# Mutating a minibinder against 8-oxo-dGTP diphosphatase

The surface covered by this binder combined exposed β-strands, a loop near the N-terminus and parts of neighboring helices, with nonpolar side chains lying among charged ones. It belonged to an alphaproteobacterial 8-oxo-dGTP diphosphatase.

Target sequence: MIPTPAVGVVCLKGDEVLLIRRGAPPRVGEWSLPGGRLEPGERLAAAALRELREETGVEADLIGLIDVVDGLFPEAGRHYVLIDYAARWTSGVVVAGDDAADAGFFLLETALTMVDWEETRRIIRMARRMADADVMLTEPDSVA

Starting minibinder, 63 residues: NEKKVLFTEHKEYKTENGQIITVDKEIYEQGDFTFTVKKLVIEYPDGTKQIVTMEKAEPKEKN

This is the structural model for those sequences.
């Protein structure tokens, strides 16, 4: 299968993580990160912020790239290349978009129990670490 | 202190939309810190490229 490029975003608000409940295939009804396919010619940062707005109504600042993950879904006949970003919420009240069945901010520990895929949990934990390091390392304390 | 490379990883994808996505990851130690560097390069079908880089430093931890 030729992979479909998609972005995912771990959007953090304090100790909470933004999740959506999928309203469309694949994995209808599962809780996951906000995100979706890149549009033709679309840049990654624009796609990430667009998907946040469309699915959840929130605005955020991107912290950075977490990782790129193979999403293999043989039951749906899909292979995604998932490009995941960490982000900090800046504004907006969560409202599930047309293609999401539900959306909300959940405490990190709760969010980790809600997602079914270990790679998503790993990505969420990495985003938390990046956000903690960014806050703790806003004044450089490392060897340049 | 001299850089000590602990881990490197290179991934490359050719997507159904025609992007070529390259991901390079390096974890290294220098001094009392562990550094993680990630670089994503996406090359679009028209030949333009987008580069995203993230670096972070953490105090060394025993593994």
């Amino acid at each position: 299968m030729i992979p479909t490029p998609a972005v995912g975003v771990v959007c953090l608000k304090g100790d909470e993580v933004l999740l959506i409940r999928r309203g469309a295939p694949p994995r209808v009804g599962e809780w996951s990160l906000p995100g979706g396919r890149l549009e033709p010619g679309e840049r990654l940062a624009a796609a990430a912020l667009r998907e946040l707005r469309e699915e959840t109504g929130v605005e955020a600042d991107l912290i950075g790239l977490i990782d790129v993950v193979d999403g293999l879904f043989p039951e749906a006949g899909r292979h995604y290349v998932l490009i995941d970003y960490a982000a900090r919420w800046t504004s907006g009240v969560v409202v599930a978009g047309d293609d999401a069945a539900d959306a909300g901010f959940f405490l990190l520990e709760t969010a980790l129990t809600m997602v079914d895929w270990e790679e998503t949990r790993r990505i969420i934990r990495m985003a938390r670490r990046m956000a903690d390091a960014d806050v703790m390392l806003t004044e450089p304390d490392s060897v340049a | 202190n001299e850089k000590k490379v602990l881990f490197t990883e290179h991934k490359e994808y050719k997507t159904e939309n025609g992007q070529i996505i390259t991901v390079d990851k390096e974890i290294y130690e220098q001094g009392d810190f562990t550094f993680t560097v990630k670089k994503l390069v996406i090359e679009y079908p028209d030949g333009t490229k987008q580069i995203v880089t993230m670096e972070k430093a953490e105090p060394k931890e025993k593994n």

The binder met the target with four strands and a loop. Its Y13 lay against target V68, D70 and V81, while its L40 and V52 touched target L65. Each step applied one or two binder mutations to the current lead, the best design up to that point. All structures and outcomes came from computational prediction and scoring of the interface, and none was confirmed by experiment.

## Step 1: E16S and Q50R

Binder loop residue E16 hydrogen-bonded to target P3 and T4 and formed a salt bridge with R78, while binder Q50, on strand 4, grazed target L44. The double mutant was far inferior by the score and was dropped. It could not be placed reliably on the target, so its contacts were unknown. Losing the salt bridge or adding positive charge near target R43 may have contributed.

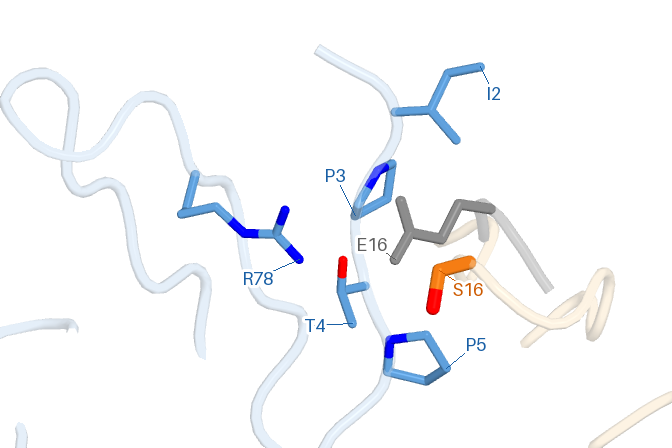
E16S, overlaid on the earlier design's pose near target P3, T4 and R78, with the old side chain gray, the new one orange and target residues blue. These views use one predicted model apiece and draw its polar contacts as dashes; the text counts only contacts that most of the models share.

## Step 2: A57K

On binder strand 4, A57 had no consistent contact with the target. Lysine there was predicted to stabilize the complex greatly, and this variant became the current lead. K57 found no lasting partner either, but contacts shifted elsewhere: binder K38 met target D67, and binder L40 exchanged target L65 for I83. The benefit was probably indirect, perhaps because alanine is a poor strand former.

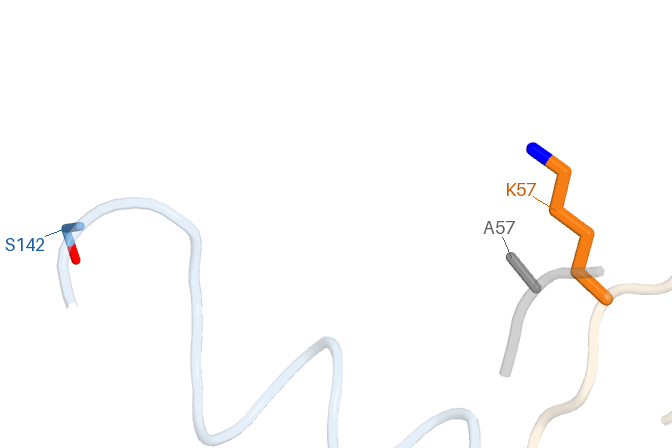
A57K, shown with target S142.

## Step 3: V23L and K25R

Both mutations fell on strand 2, where V23 rested against target V68, and K25 bonded to that residue's backbone and paired with target D67. By the score the result was far inferior, and it was discarded. L23 still touched V68, but R25 had no steady partner, and binder L40 and M54 lost packing. The larger side chains may have fitted this space poorly, though neither was tested alone.

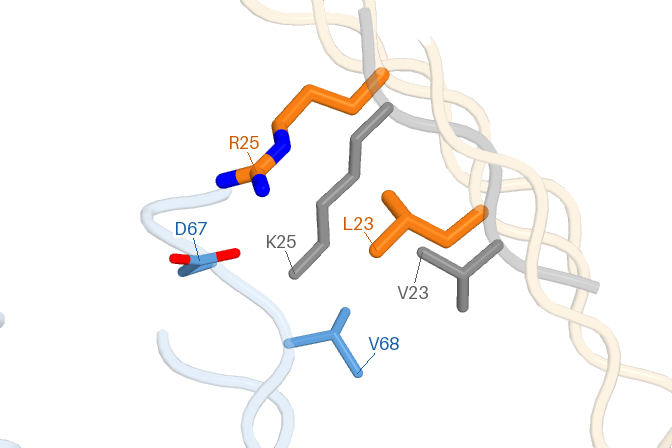
K25R and V23L beside target D67 and V68.

## Step 4: K11H

K11, on binder strand 1, formed a salt bridge with target D70. Histidine was predicted to destabilize the complex severely, so lysine stayed. H11 made no persistent contact, and the bridge between binder E16 and target R78 also disappeared. Shorter and mostly neutral, histidine probably could not reach the polar groups available to lysine.

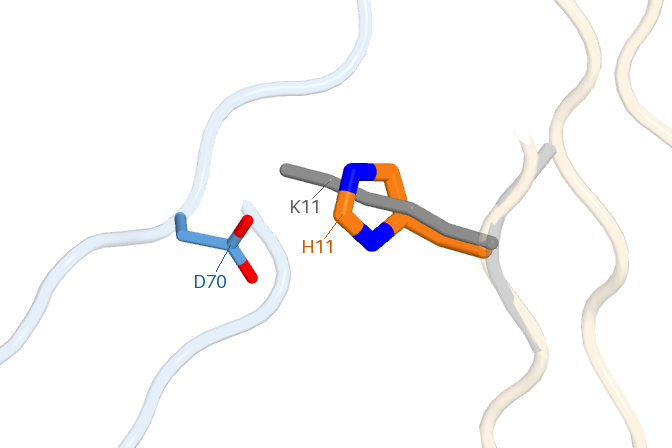
K11H beside target D70.

## Step 5: T53E and K56M

On binder strand 4, T53 lacked a regular partner, and K56 sat near the similarly charged target R129. The pair of mutations was superior by the score and was carried forward.

M56 nestled against target M130, A133 and V135, and the E53 backbone bonded to that of target T138. Binder K11 traded its bridge to target D70 for a bond to the V68 backbone. Replacing charge repulsion with nonpolar packing was a plausible source of the gain, although this step could not divide the credit.

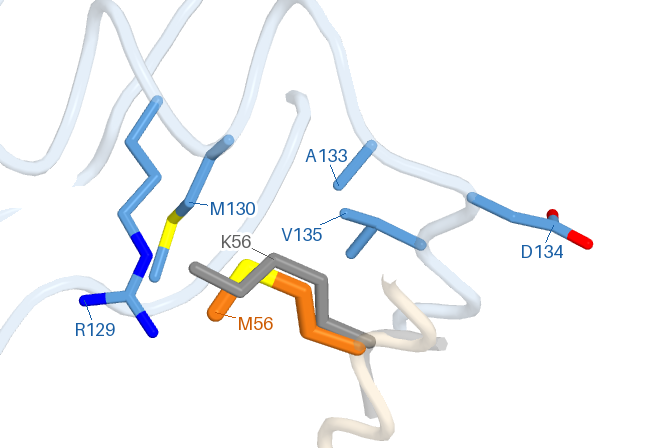
K56M near target R129, M130, A133 and V135, with the old binder overlaid on the new pose.

## Step 6: K14T and E53Y

Binder K14, on strand 1, only brushed target I2 and P3, while E53 shared a backbone hydrogen bond with target T138. The score was essentially unchanged, and the current lead stood. T14 remained peripheral and Y53 kept the bond, as might be expected of an interaction made by main-chain atoms.

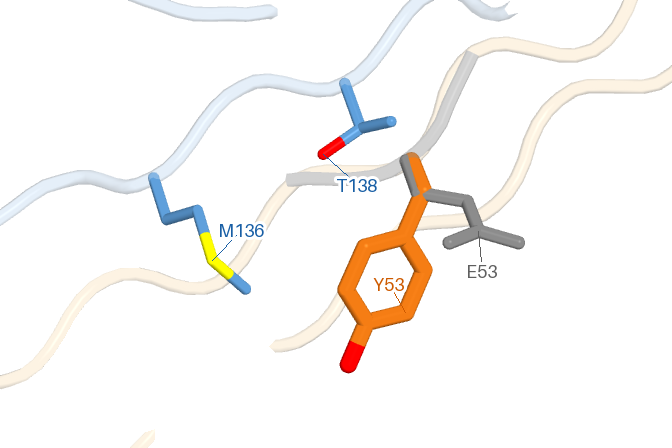
E53Y alongside target M136 and T138.

## Step 7: K49E

K49, on binder strand 4, used its backbone to hydrogen-bond with target S142. Reversing its charge was predicted neither to stabilize nor to destabilize the complex appreciably, and the mutation was not kept. E49 made the same bond, suggesting that charge mattered little here.

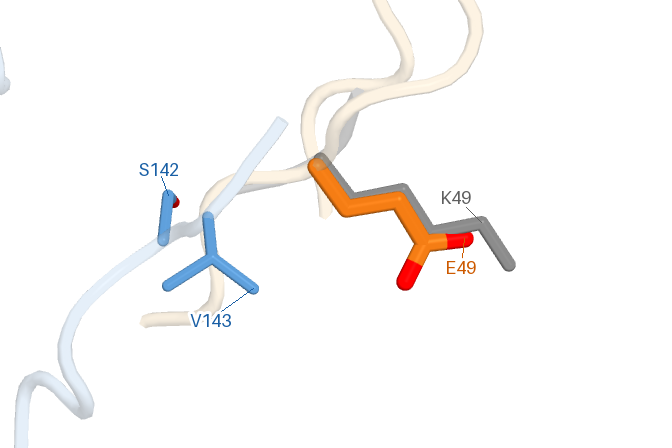
K49E near target S142 and V143.

## Step 8: M56N

Binder M56 occupied the patch formed by target M130, A133 and V135. With asparagine in its place, the design was far inferior by the score and was set aside. N56 merely skimmed target A133, D134 and V135, and binder K11 and Q50 lost hydrogen bonds. A short polar amide was probably unable to cover this hydrophobic surface, which supported a real role for methionine's packing beyond the removal of a charge.

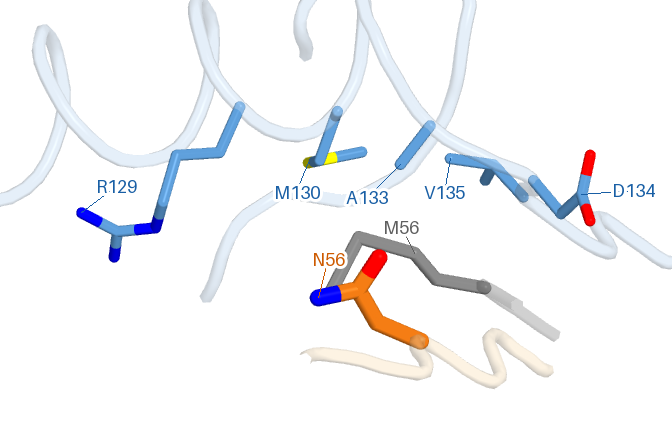
M56N among target R129, M130, A133, D134 and V135.

## Step 9: N17E and K38T

Binder loop residue N17 had no stable contact, whereas K38, on strand 3, hydrogen-bonded to the backbone of target L65 and I66. Together the mutations were predicted to stabilize the complex, and both entered the current lead.

E17 took over from binder E16 in bonding to target T4, and T38 packed against target L65. Binder K25 gained a salt bridge to target D67, and binder L40 reached target V68. Compact, strand-favoring threonine may have let the sheet settle closer, but the new loop contact could also have helped.

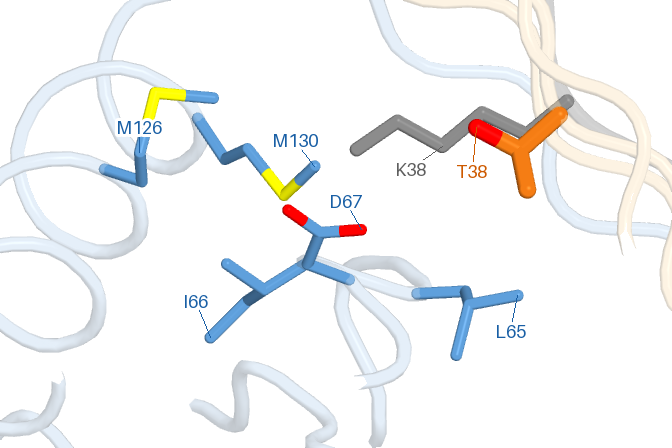
K38T near target L65, I66 and D67.

## Step 10: G47A and E53Q

On binder strand 4, G47 made no sustained contact and E53 paired with the backbone of target T138. The variant scored about level with the current lead and was not adopted. A47 gained no partner and Q53 preserved the pairing, again suggesting that position 53 worked through its backbone.

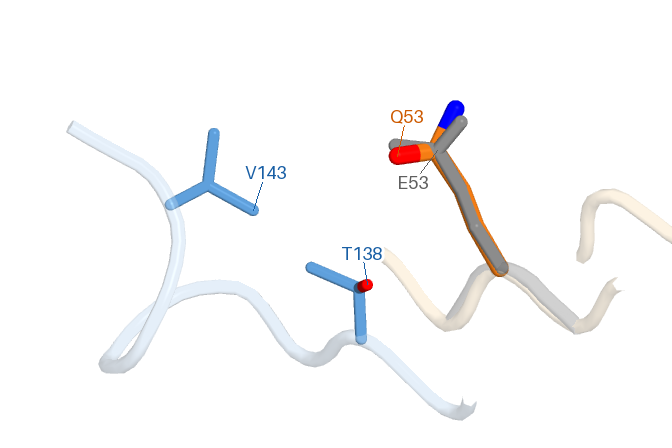
E53Q with target T138 and V143.

## Step 11: M56R

The binder's M56 still lay against target M130, A133 and V135. Arginine was predicted to destabilize the complex, and methionine was retained. R56 kept the packing with M130 alone and brought positive charge close to target R129, while binder E53 lost its backbone bond to target T138. Arginine's aliphatic stem probably replaced part of methionine's contact, at the cost of repulsion at its tip.

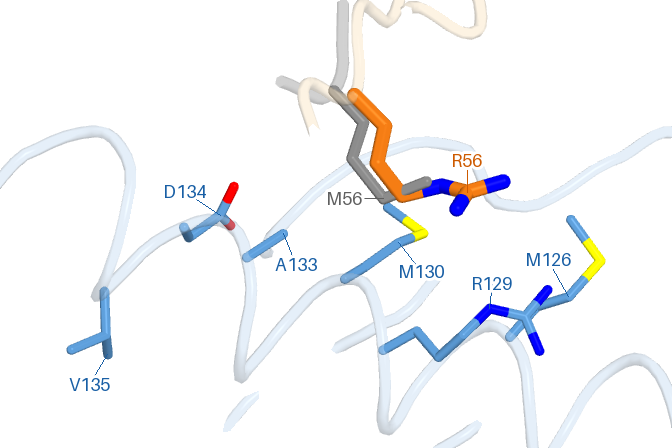
M56R near target R129, M130, A133 and V135.

## Step 12: E16D and L40A

Binder E16 touched target I2 and bonded to the P3 backbone. L40, on binder strand 3, sat among target L44, L65, V68 and I83. Shortening both side chains gave a design that was inferior by the score and went no further.

D16 kept the loop contacts and added target T4, but A40 scarcely reached target L65 and V68, and binder Y13 lost its hold on target D70. The loss of leucine's hydrophobic bulk seemed the likelier cause, though it was not isolated.

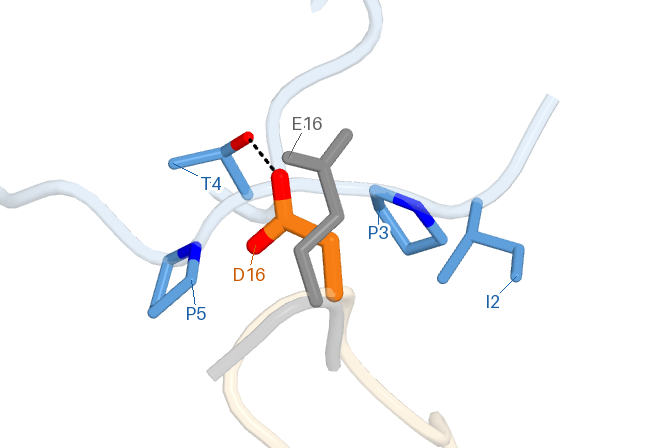
E16D beside target I2, P3, T4 and P5.

## Step 13: K57V

By now, binder K57 formed a main-chain hydrogen bond with target D134. Valine left the predicted stability about the same, so lysine remained. V57 preserved the bond. The earlier gain at this position therefore seemed not to require positive charge, and may have reflected both residues suiting a strand better than alanine.

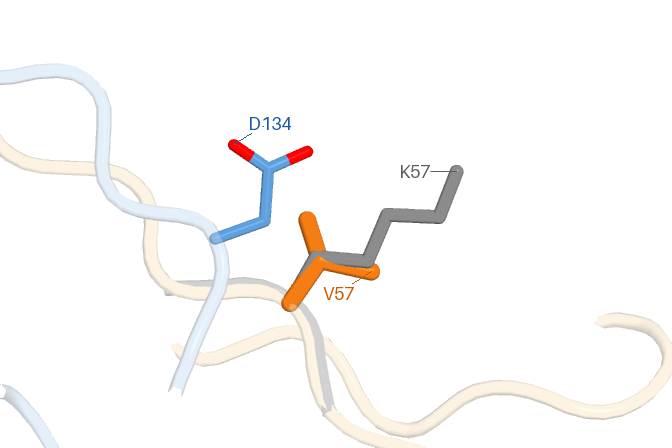
K57V beside target D134.

## Step 14: E17M and I51S

Binder E17 hydrogen-bonded to target T4, and I51, on strand 4, lay at the fringe of target T138, E139 and P140. This combination was inferior by the score and was rejected. M17 exchanged the bond for packing against target P5, L38 and P40, S51 stayed marginal, and binder L40 lost target V68. Either the missing polar contact or serine's weaker strand preference might have outweighed the added packing.

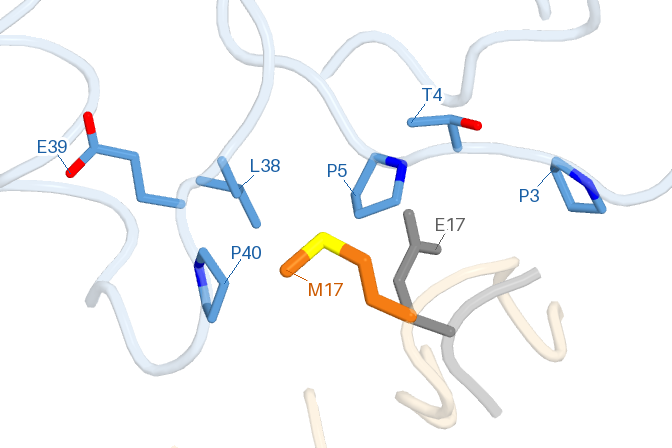
E17M near target T4, P5, L38 and P40.

## Step 15: V23T and E58Y

Binder V23 contacted target V68, and E58, on strand 4, formed a salt bridge with target R129. The two mutations were predicted to destabilize the complex, leaving the current lead in place. T23 still touched V68, and Y58 leaned on R129 without the charge pairing. The cost could have come from losing that bridge, from placing a hydroxyl against a nonpolar residue, or from both.

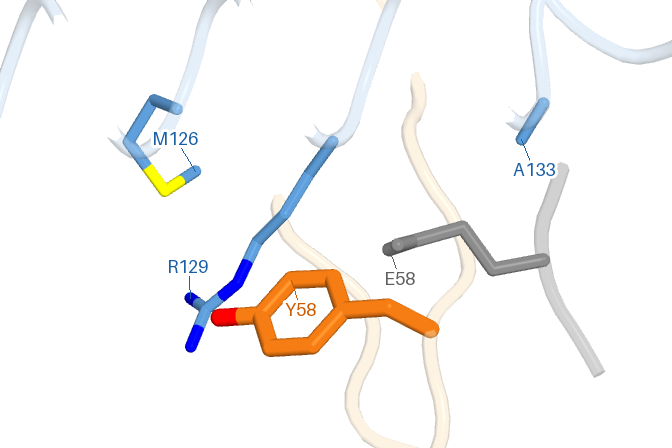
E58Y with target M126, R129 and A133.

## Step 16: K49Y

In the current lead, binder K49 made only glancing contact with target S142 and V143. Tyrosine was neither superior nor inferior by the score to any clear degree, and was not retained. Y49 just grazed V143, so its ring apparently found little surface to cover.

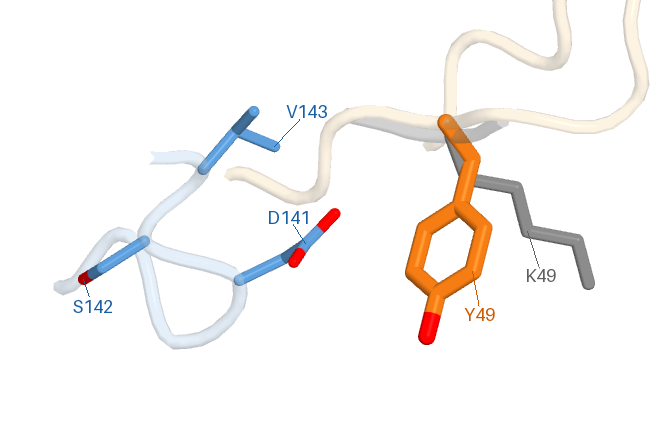
K49Y near target D141, S142 and V143.

## Step 17: Y44Q and E55Y

Y44, on binder strand 3, lightly touched target L38 and E42, while E55, on strand 4, paired with the backbone of target M136. Predicted stability hardly moved, and neither mutation was kept. Q44 had no regular contact, and Y55 added packing against M136 while keeping the backbone bond. Binder L40 and I42 lost some packing, so gains and losses may have canceled.

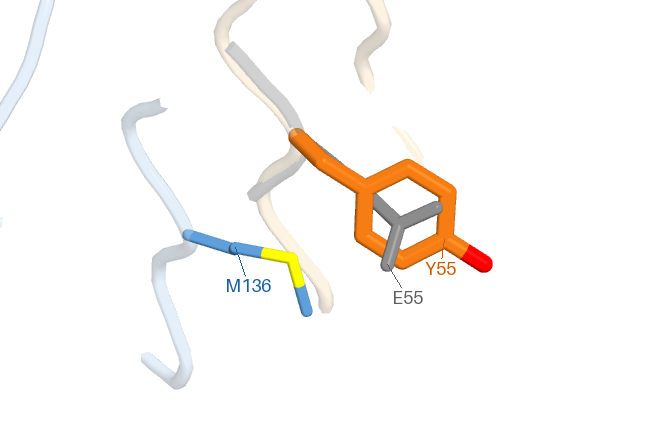
E55Y beside target M136.

## Step 18: E55K

Binder E55, bonded through its main chain to target M136, was next given the opposite charge. The score showed no real difference, and the current lead was unchanged. K55 held the same bond, and binder I51 picked up contact with target P140. As with tyrosine, the backbone pairing seemed to matter more than the side chain.

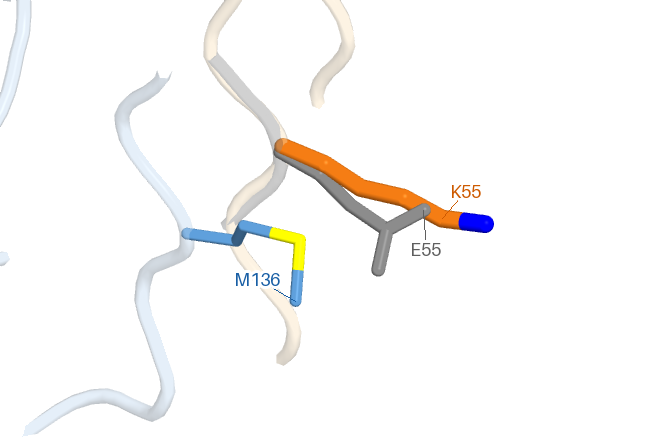
E55K beside target M136.

## The resulting design and the target's preferences

The best design overall emerged from step 9 and carried N17E, K38T, T53E, K56M and A57K. It was far superior to the starting design by the score.

Final sequence: NEKKVLFTEHKEYKTEEGQIITVDKEIYEQGDFTFTVTKLVIEYPDGTKQIVEMEMKEPKEKN

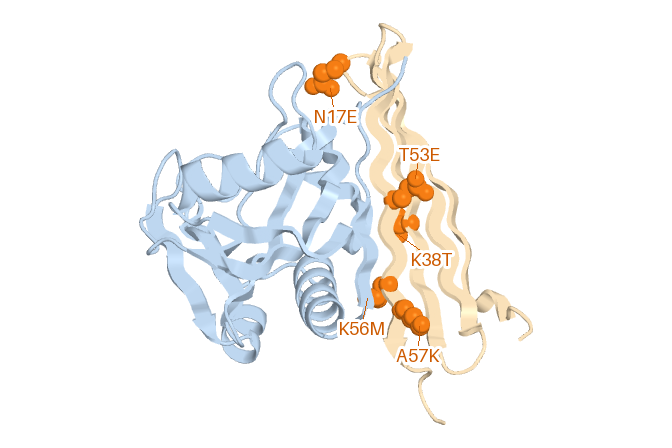
The whole final complex, with the target pale blue, the binder pale orange and side chains that differ from the start as orange spheres.

The predictions favored nonpolar side chains over two target patches. Binder L40, supported by V23, I42, V52 and M54, covered the region around target L44, L65, V68 and I83, with T38 also against L65. Binder M56 covered target M130, A133 and V135. Position 56 gave the clearest evidence, since methionine outscored both asparagine and arginine in single mutations.

Around these patches, the favored designs used long polar side chains: binder K11 and K25 toward target D67 and the V68 backbone, binder E16 and E17 at the target's N-terminus, and binder E58 opposite target R129. Binder Y13 added packing and a hydrogen bond at target D70. Of these positions, only 11 was tested alone. Binder positions 53, 55 and 57 paired with the backbones of target T138, M136 and D134 and accepted varied side chains, as did peripheral position 49.

The predictions argued against histidine at binder position 11, a polar or positive residue at 56, and alanine at 57. Less certainly, because the mutations came in pairs, they also discouraged shrinking L40, replacing V23 or K25, and giving up the acidic residues at 16, 17 and 58.